# Reshaping a nanobody against a YCII-related domain-containing protein

The target is a YCII-related domain-containing protein: MEFVVFYTLREGADRARVLEVYPRHKAYYEAFRAHGGGLLALGPFQTPDPAASSMGLFSSREDAERFIADDPFVLEGLAEPRVLEWNAVRFT

The starting nanobody, numbered sequentially along its chain: EVQLVESGGGVVQPGGSLRLSCVASRITVSKNPMAWYRQTPGNQRDWLATILTNGITIYADSVKGRFTVSRDNAKNTVYLQMNSLRPEDTALYYCRDPKNKYWGQGTLVTVSS

This is the structural model for those sequences.
Amino acid sequence: MEFVVFYTLREGADRARVLEVYPRHKAYYEAFRAHGGGLLALGPFQTPDPAASSMGLFSSREDAERFIADDPFVLEGLAEPRVLEWNAVRFT
Amino acid sequence: EVQLVESGGGVVQPGGSLRLSCVASRITVSKNPMAWYRQTPGNQRDWLATILTNGITIYADSVKGRFTVSRDNAKNTVYLQMNSLRPEDTALYYCRDPKNKYWGQGTLVTVSS
Repeated sequence: MEFVVFYTLREGADRARVLEVYPRHKAYYEAFRAHGGGLLALGPFQTPDPAASSMGLFSSREDAERFIADDPFVLEGLAEPRVLEWNAVRFT
Repeated sequence: EVQLVESGGGVVQPGGSLRLSCVASRITVSKNPMAWYRQTPGNQRDWLATILTNGITIYADSVKGRFTVSRDNAKNTVYLQMNSLRPEDTALYYCRDPKNKYWGQGTLVTVSS
């Protein structure tokens, strides 16, 4: 069981605002992983999609929810997260 | 009404150290992420450091290794220890509650010969 977080940019979240907050977000996800957080992957889609601008992959719902709670993009009101449960089949 | 009161600013020579304090009222520092920012004239406020709710600390690259954020939950106070200060660290330093978007009034740090 994998846990996916889709992030959708809120209205008013232009590129300049995202770039301003990004250094805090980067320091945050690096610290989250360094202290045992189950963040497996994170990043923006190459081409924005109506479903989401970026996503994160987590090993548990608890870790996904904990990550969202203090995520600078969420705290600043730039992104809306939603958690999806993914019954993934891994091929190596 | 939430209040964040910074103190500990002053004049210091390059290479010196200062410890800033931020006393919070009507919020609990152990239950909120707390952050330090600084501002030079004509510029936006720059993020420096955050102490997360669980006590983990994160830093901007420009201050990593020189600045340390900490807190004392019994005194409801957040600290910024600034070491190896440089003239470019001269700024007005702010404490912030980023979750609820409260700011302090700032404390001035001047680093000069």

All structures and binding effects here are computed estimates, and only experiments could confirm them.

## The CDR2 and CDR3 loops

Trial 1: what happens when Tyr59Phe removes a hydroxyl from the binder's CDR2?

Result: the variant is about level with the starting design by the score. Either ring only grazes the target's Ala27, so the hydroxyl seems to matter little. The starting design remains the running best.

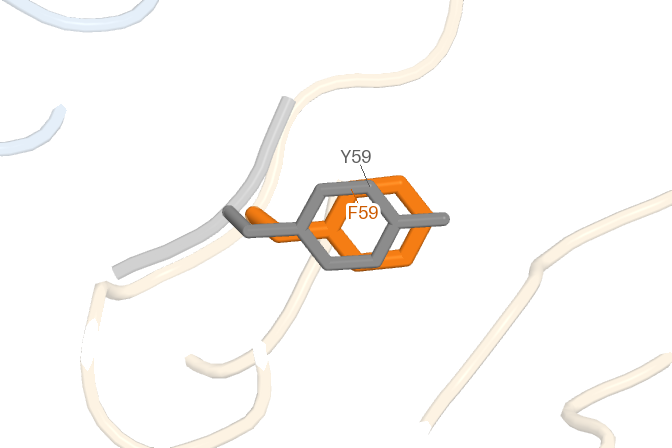
Tyr59Phe, with no target residue near enough to draw; close-ups show old side chains in gray, new ones in orange and target residues in blue. Here and below, any dashes link polar atoms that lie close in one sampled model; a bond that most other predictions lack is treated as absent in the text.

Trial 2: how does the binder respond to Leu52Tyr + Arg96Asn?

Result: the pair is expected to reduce affinity sharply. Leu52 in CDR2 packs against the target's Tyr28, while Arg96 in CDR3 forms a salt bridge with the target's Glu76, despite lying near its positively charged Arg24. The variant has no reliable binding pose. Added bulk or the lost charge could be responsible, and neither change is kept.

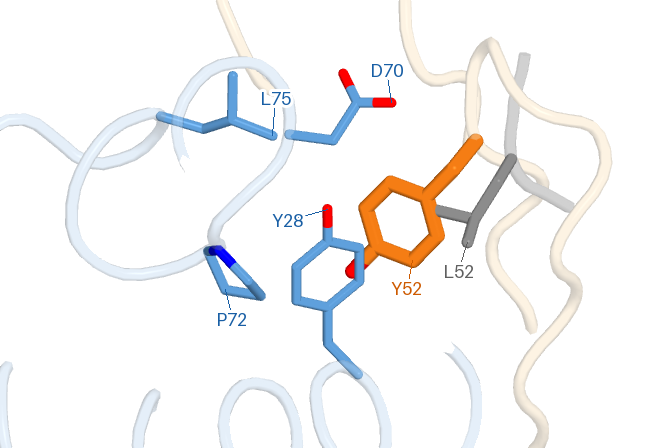
Leu52Tyr beside the target's Tyr28, Asp70, Pro72 and Leu75.

Trial 3: what about three rings at once, Leu52His + Ile56Phe + Arg96His?

Result: this combination underperforms badly in silico and is dropped. Besides altering the same two positions, it replaces Ile56, which rests on the target's His35. Histidine is more polar than leucine and, being mostly neutral, is a weak substitute for arginine. With no dependable pose, the three effects cannot be separated.

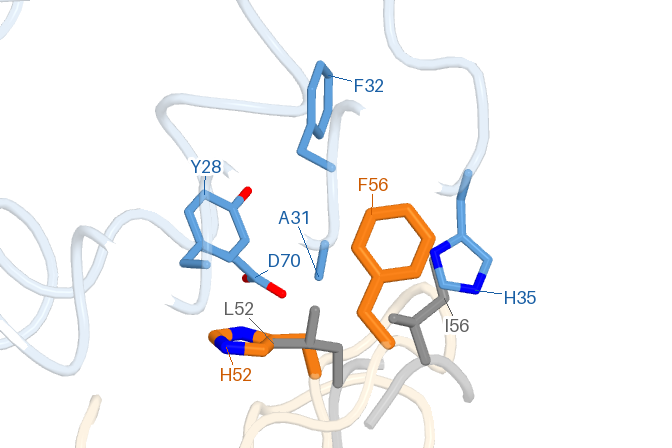
Ile56Phe and Leu52His with the target's Tyr28, Ala31, Phe32, His35 and Asp70.

Trial 4: what does Ile58Phe do in CDR2?

Result: it is expected to enhance affinity. Ile58 packs against the target's Ala27 and Tyr28, and phenylalanine keeps both contacts while reaching Ala31. Alanines leave a helix surface shallow and nonpolar, which plausibly suits a broad, flat ring. The Phe58 design becomes the running best.

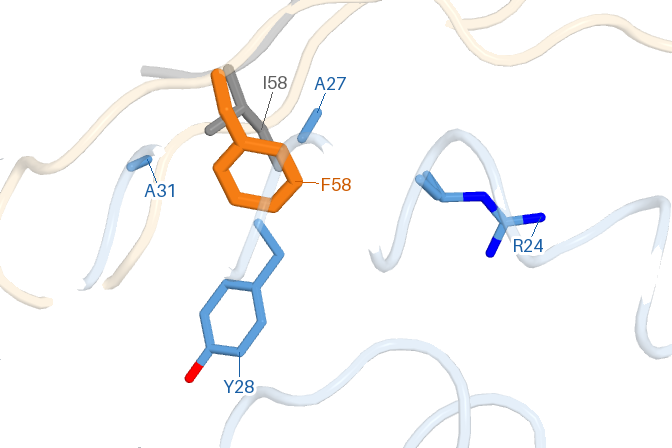
Ile58Phe against the target's Arg24, Ala27, Tyr28 and Ala31.

## Around the target's Leu75, His35 and Asp70

Trial 5: how does CDR3 take Pro98Ile + Lys99Phe?

Result: the variant is far inferior to the running best by the score. The binder's Pro98 brushes the target's Leu75, and Lys99 packs against it. Hydrophobic replacements might seem natural next to a leucine, but no trustworthy pose emerges. The loop may change shape or become crowded, and both changes are discarded.

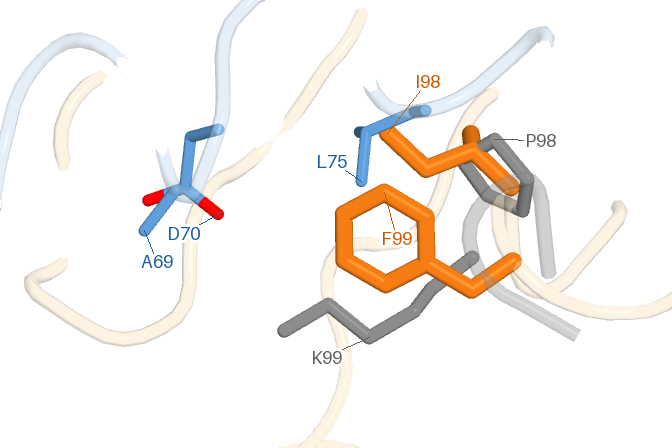
Lys99Phe and Pro98Ile, laid onto the earlier design's pose, near the target's Ala69, Asp70 and Leu75.

Trial 6: what follows from Ile56Arg, which puts a charge in CDR2?

Result: a large drop in affinity is predicted. Isoleucine packs against the target's His35, whereas the arginine variant cannot be placed with confidence. A long, charged side chain probably fits poorly where a compact hydrophobic one sat. Ile56 stays.

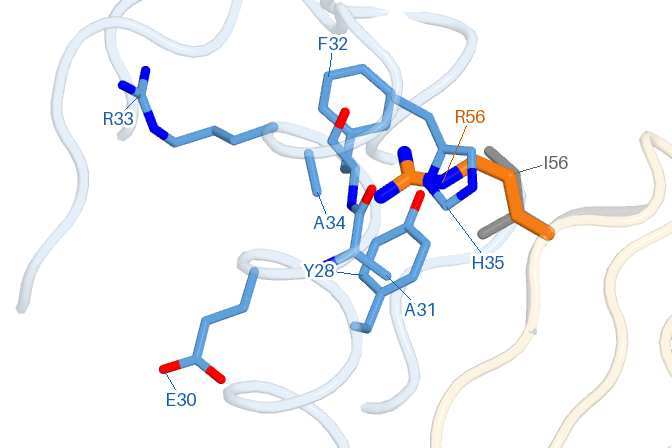
Ile56Arg, laid onto the earlier design's pose, beside target residues including Tyr28, Ala31, Phe32 and His35.

Trial 7: where does Leu52Phe + Lys99Arg leave the design?

Result: it underperforms the running best by a wide margin in silico. Leu52 now sits against the target's Tyr28 and Asp70, and Lys99 against its Leu75. Both replacements keep the general chemistry but add size, and the pose becomes uncertain. Limited room is a possible explanation, though it could apply at either site. Neither change carries forward.

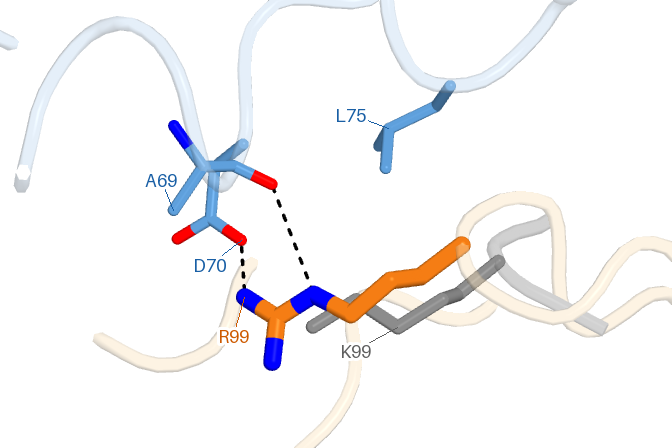
Lys99Arg near the target's Ala69, Asp70 and Leu75.

Trial 8: what is the effect of Pro33Ala in CDR1?

Result: this change is expected to reduce affinity greatly. Pro33 only lightly touches the target's Asp70 and Leu75, yet the alanine variant has no convincing pose. Such faint contacts hardly explain the loss. Proline restricts the backbone and may help hold the binding surface in shape, so its role could be structural. It is retained.

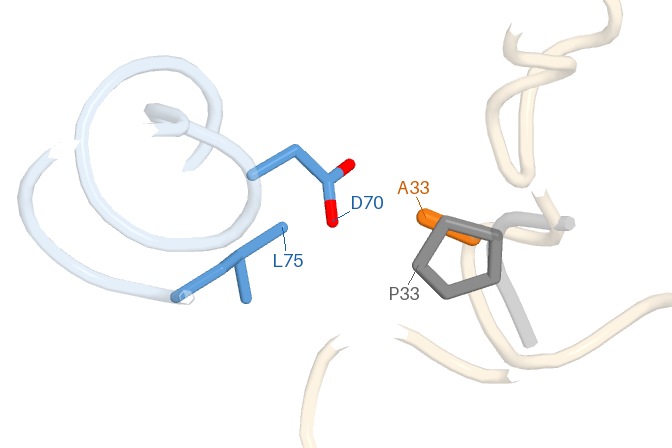
Pro33Ala next to the target's Asp70 and Leu75.

Trial 9: how does Leu52Ile + Ile56Leu + Arg96Trp compare?

Result: by the score, the trio is much inferior, and it is set aside. The two CDR2 changes only move a branch point, at residues contacting the target's Tyr28, Asp70 and His35. Tryptophan is more drastic, replacing Glu76's salt-bridge partner with a bulky neutral ring. That makes it a suspect, but without a reliable pose or separate tests the cause stays open.

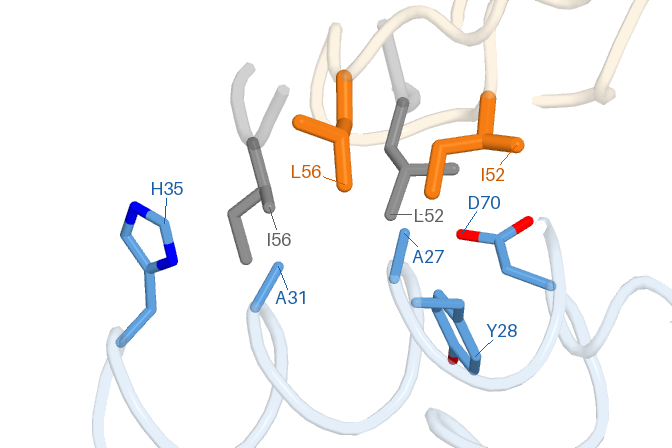
Leu52Ile and Ile56Leu among the target's Ala27, Tyr28, Ala31, His35 and Asp70.

## The target's Asp70 and Arg24

Trial 10: what comes of Thr53Arg + Phe58Tyr in CDR2?

Result: the pair outperforms the running best in silico. Thr53 has no stable contact with the target, while arginine is long enough to form a salt bridge with its Asp70. Tyr58 keeps phenylalanine's packing on the target's Ala27, Tyr28 and Ala31. The new charge pair is a plausible reason for the gain, although neither change is tested alone. Both enter the running best.

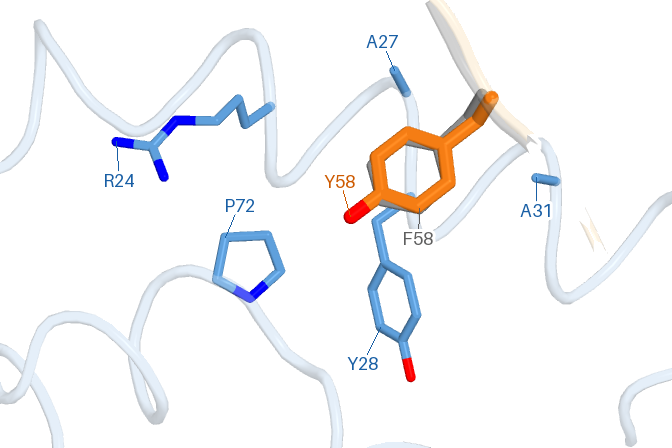
Phe58Tyr with the target's Arg24, Ala27, Tyr28, Ala31 and Pro72.

Trial 11: how does a larger CDR1 residue fare in Pro33Phe?

Result: predicted affinity falls steeply. Proline's light contact with the target's Asp70 and Leu75 gives way to a model with no settled pose. Since both a small and a large replacement fare poorly, proline's particular shape or backbone constraint seems more important than size. Pro33 stays again.

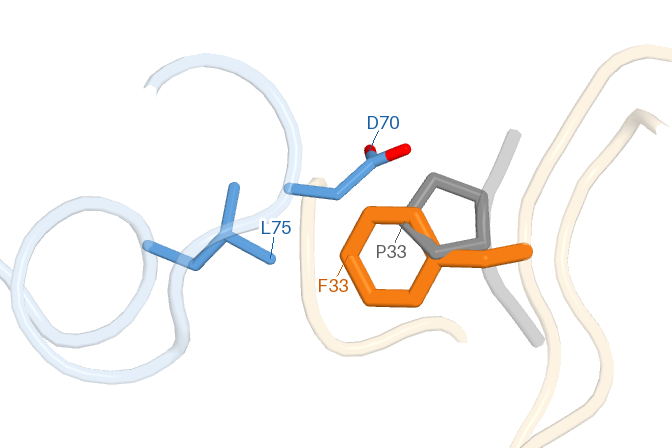
Pro33Phe beside the target's Asp70 and Leu75.

Trial 12: what does an acidic residue bring to CDR3 in Pro98Glu?

Result: the variant is superior by the score. Where proline just skims the target's Leu75, glutamate forms a salt bridge with its Arg24. It also comes near the target's negatively charged Glu76, but the attraction apparently outweighs that repulsion. The binder's Arg96 and Glu98 now offer an opposite charge to each of these two target residues. Glu98 joins the running best.

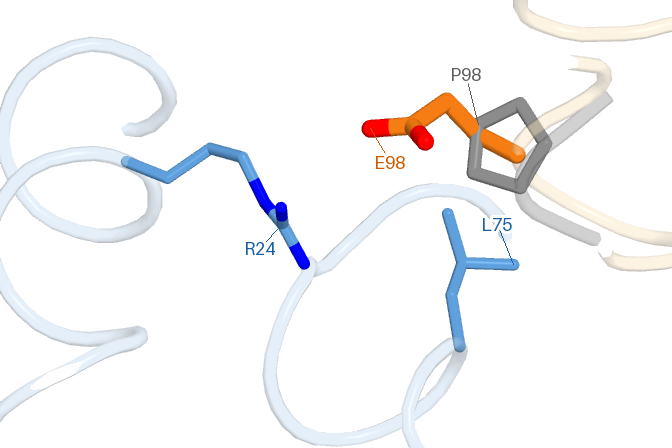
Pro98Glu near the target's Arg24 and Leu75.

## Binder position 58 and the target's Ala27 to Ala31

Trial 13: what happens with Tyr58Met + Arg96Val?

Result: together they are expected to reduce affinity. Methionine keeps the packing on the target's Ala27 and Tyr28 but misses Ala31. Valine makes no lasting contact, giving up the bridge to the target's Glu76, and the binder's Lys101 takes over that pairing along with the unfavorable closeness to Arg24. The target's Asp70 also trades contact with the binder's Leu52 for Pro33. A pose survives without Arg96, but either change could account for the decline, and neither is kept.

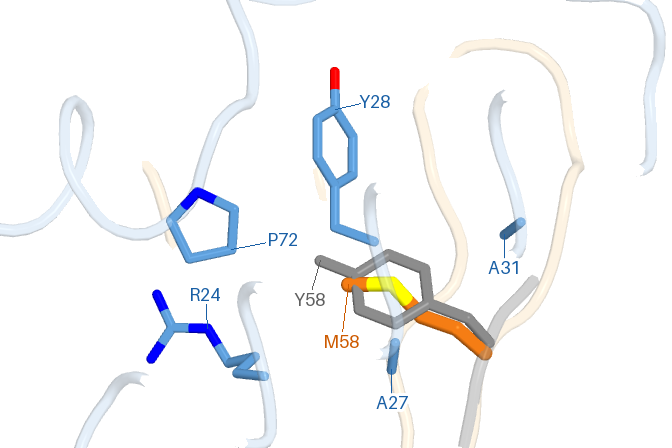
Tyr58Met against the target's Arg24, Ala27, Tyr28, Ala31 and Pro72.

Trial 14: how does the design handle Tyr58Pro + Glu98Ser?

Result: it underperforms heavily in silico and is not carried forward. Pro58 still contacts the target's Ala27, Tyr28 and Ala31, but Ser98 loses the salt bridge to Arg24 and merely brushes Leu75. Elsewhere, the binder's Pro33 gains packing on Leu75, its Ile56 reaches Ala31, and its Arg53 hydrogen bonds to the backbone of Ala69. These additions apparently cannot make up for losing the aromatic ring and the charge pair.

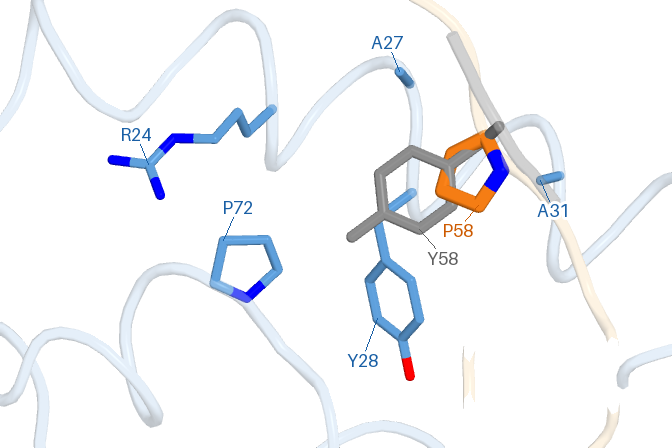
Tyr58Pro with the target's Arg24, Ala27, Tyr28, Ala31 and Pro72.

Trial 15: what is the outcome of Pro33Arg + Thr57Phe + Tyr58Asp?

Result: a major loss of affinity is expected, so the running best stands. The variant removes Pro33, enlarges a threonine that only grazes the target's Ala31, and puts a charge where tyrosine covered Ala27, Tyr28 and Ala31. No credible pose remains. Burying aspartate on that largely nonpolar patch would be costly, but the earlier trials suggest that replacing Pro33 could be enough.

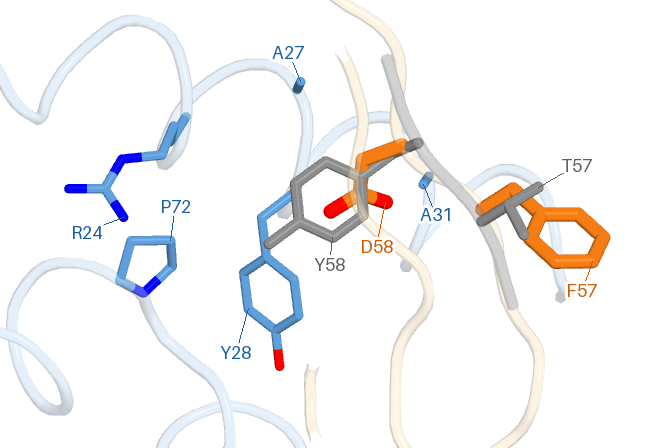
Tyr58Asp and Thr57Phe near the target's Arg24, Ala27, Tyr28, Ala31 and Pro72.

Trial 16: what does Tyr58Pro do on its own?

Result: it is inferior by the score, though less so than with Glu98Ser. Proline touches the same target residues as tyrosine, and the binder's Ile56 adds contact with Ala31, so the contacts do not explain the decline. Proline may cover less surface or strain the backbone. The comparison with trial 14 also supports a real contribution from Glu98 in the model. Tyr58 stays.

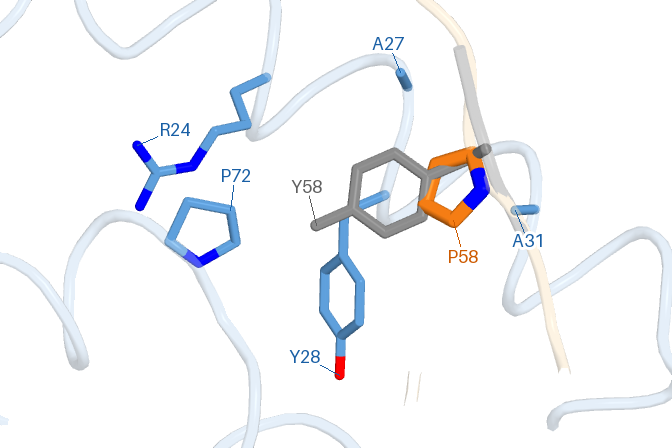
Tyr58Pro alone, facing the target's Arg24, Ala27, Tyr28, Ala31 and Pro72.

## The CDR2 tip and the target's Tyr28

Trial 17: how do the CDR2 changes Leu52Thr + Asn54Tyr + Ile56Leu play out?

Result: this set is expected to enhance affinity, and it becomes the running best. Asn54 scarcely reaches the target's Arg66, whereas Tyr54 hydrogen bonds to Tyr28 and packs against Tyr28, Phe32, Arg66 and Asp70. Leu56 keeps the contact with the target's His35 and adds Tyr28, Ala31 and Phe32. The smaller Thr52 still touches Tyr28 and Asp70.

Nearby, the binder's Pro33 settles against Asp70 and Leu75, and its Arg53 bonds to the Ala69 backbone, while Tyr58 loses Ala31. Fuller coverage of the target's aromatic patch probably helps, but no single change can take the credit. Ile56Leu also appeared in trial 9, a reminder that a group's outcome is no verdict on each member.

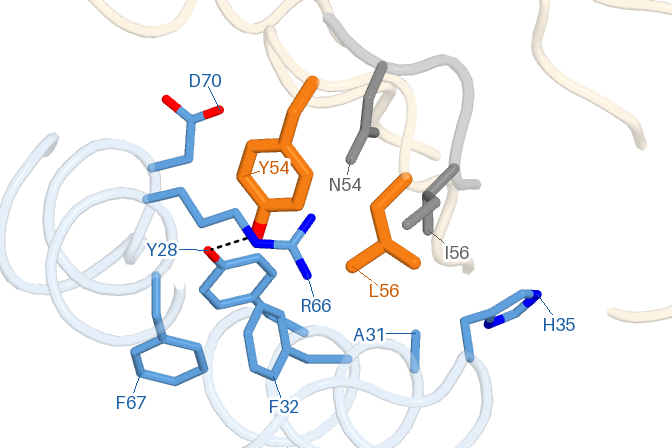
Ile56Leu and Asn54Tyr among the target's Tyr28, Ala31, Phe32, His35, Arg66, Phe67 and Asp70.

Trial 18: what does the binder make of Thr52Arg + Lys99Trp?

Result: the pair underperforms severely in silico and is discarded. Arg52 keeps threonine's packing and adds a salt bridge to the target's Asp70, while Trp99 packs on Leu75, which lysine by now barely reaches. However, the binder's Arg53 loses its backbone hydrogen bonds with Ala69 and Asp70, and Pro33 loses its packing on Asp70. The larger side chains may gain their contacts by displacing more useful ones.

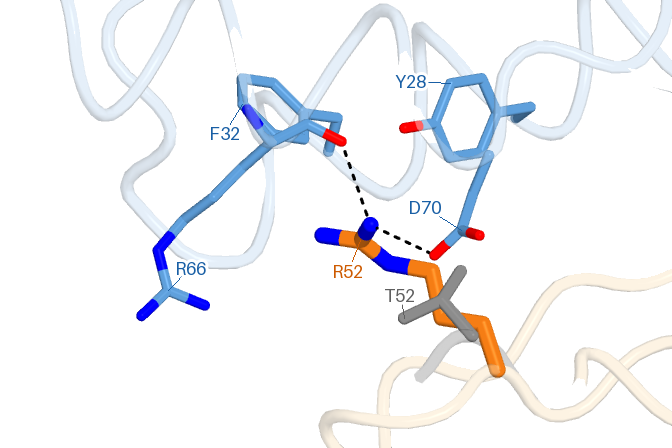
Thr52Arg beside the target's Tyr28, Phe32, Arg66 and Asp70.

## The whole interface

The best design overall comes from trial 17 and carries Leu52Thr + Thr53Arg + Asn54Tyr + Ile56Leu + Ile58Tyr + Pro98Glu. It is far superior to the start by the score, and its interface is predicted with confidence.

Its sequence is: EVQLVESGGGVVQPGGSLRLSCVASRITVSKNPMAWYRQTPGNQRDWLATITRYGLTYYADSVKGRFTVSRDNAKNTVYLQMNSLRPEDTALYYCRDEKNKYWGQGTLVTVSS

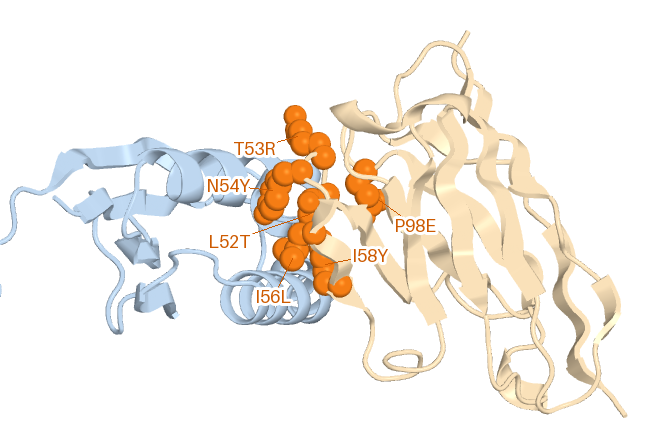
The final complex, with the target in pale blue, the binder in pale orange and side chains that differ from the start as orange spheres.

The predictions favor a binder that covers the target's helical patch around Tyr28 with aromatic and hydrophobic side chains. That means an aromatic ring at binder position 58 over Ala27 and Tyr28 and, as a set, a small Thr52, a Tyr54 that both packs and hydrogen bonds, and a Leu56 reaching Ala31, Phe32 and His35.

Around that patch, they favor matched charges: binder Arg53 with target Asp70, Glu98 with Arg24, and Arg96 with Glu76, although Arg96 is never changed alone. Unaltered binder residues complete the surface. Framework Tyr37 hydrogen bonds to the target's Arg24, Trp47 packs on Arg24 and Ala27, and Lys101 bonds to the Leu75 backbone and rests on Glu76.

The predictions argue against replacing the binder's Pro33, putting arginine at 56 or putting proline at 58. Bulkier residues at 52 and 99 also fare poorly, though only in combinations. New contacts with this target seem most useful when they leave the hydrogen bonds and salt bridges around Asp70 and Arg24 intact.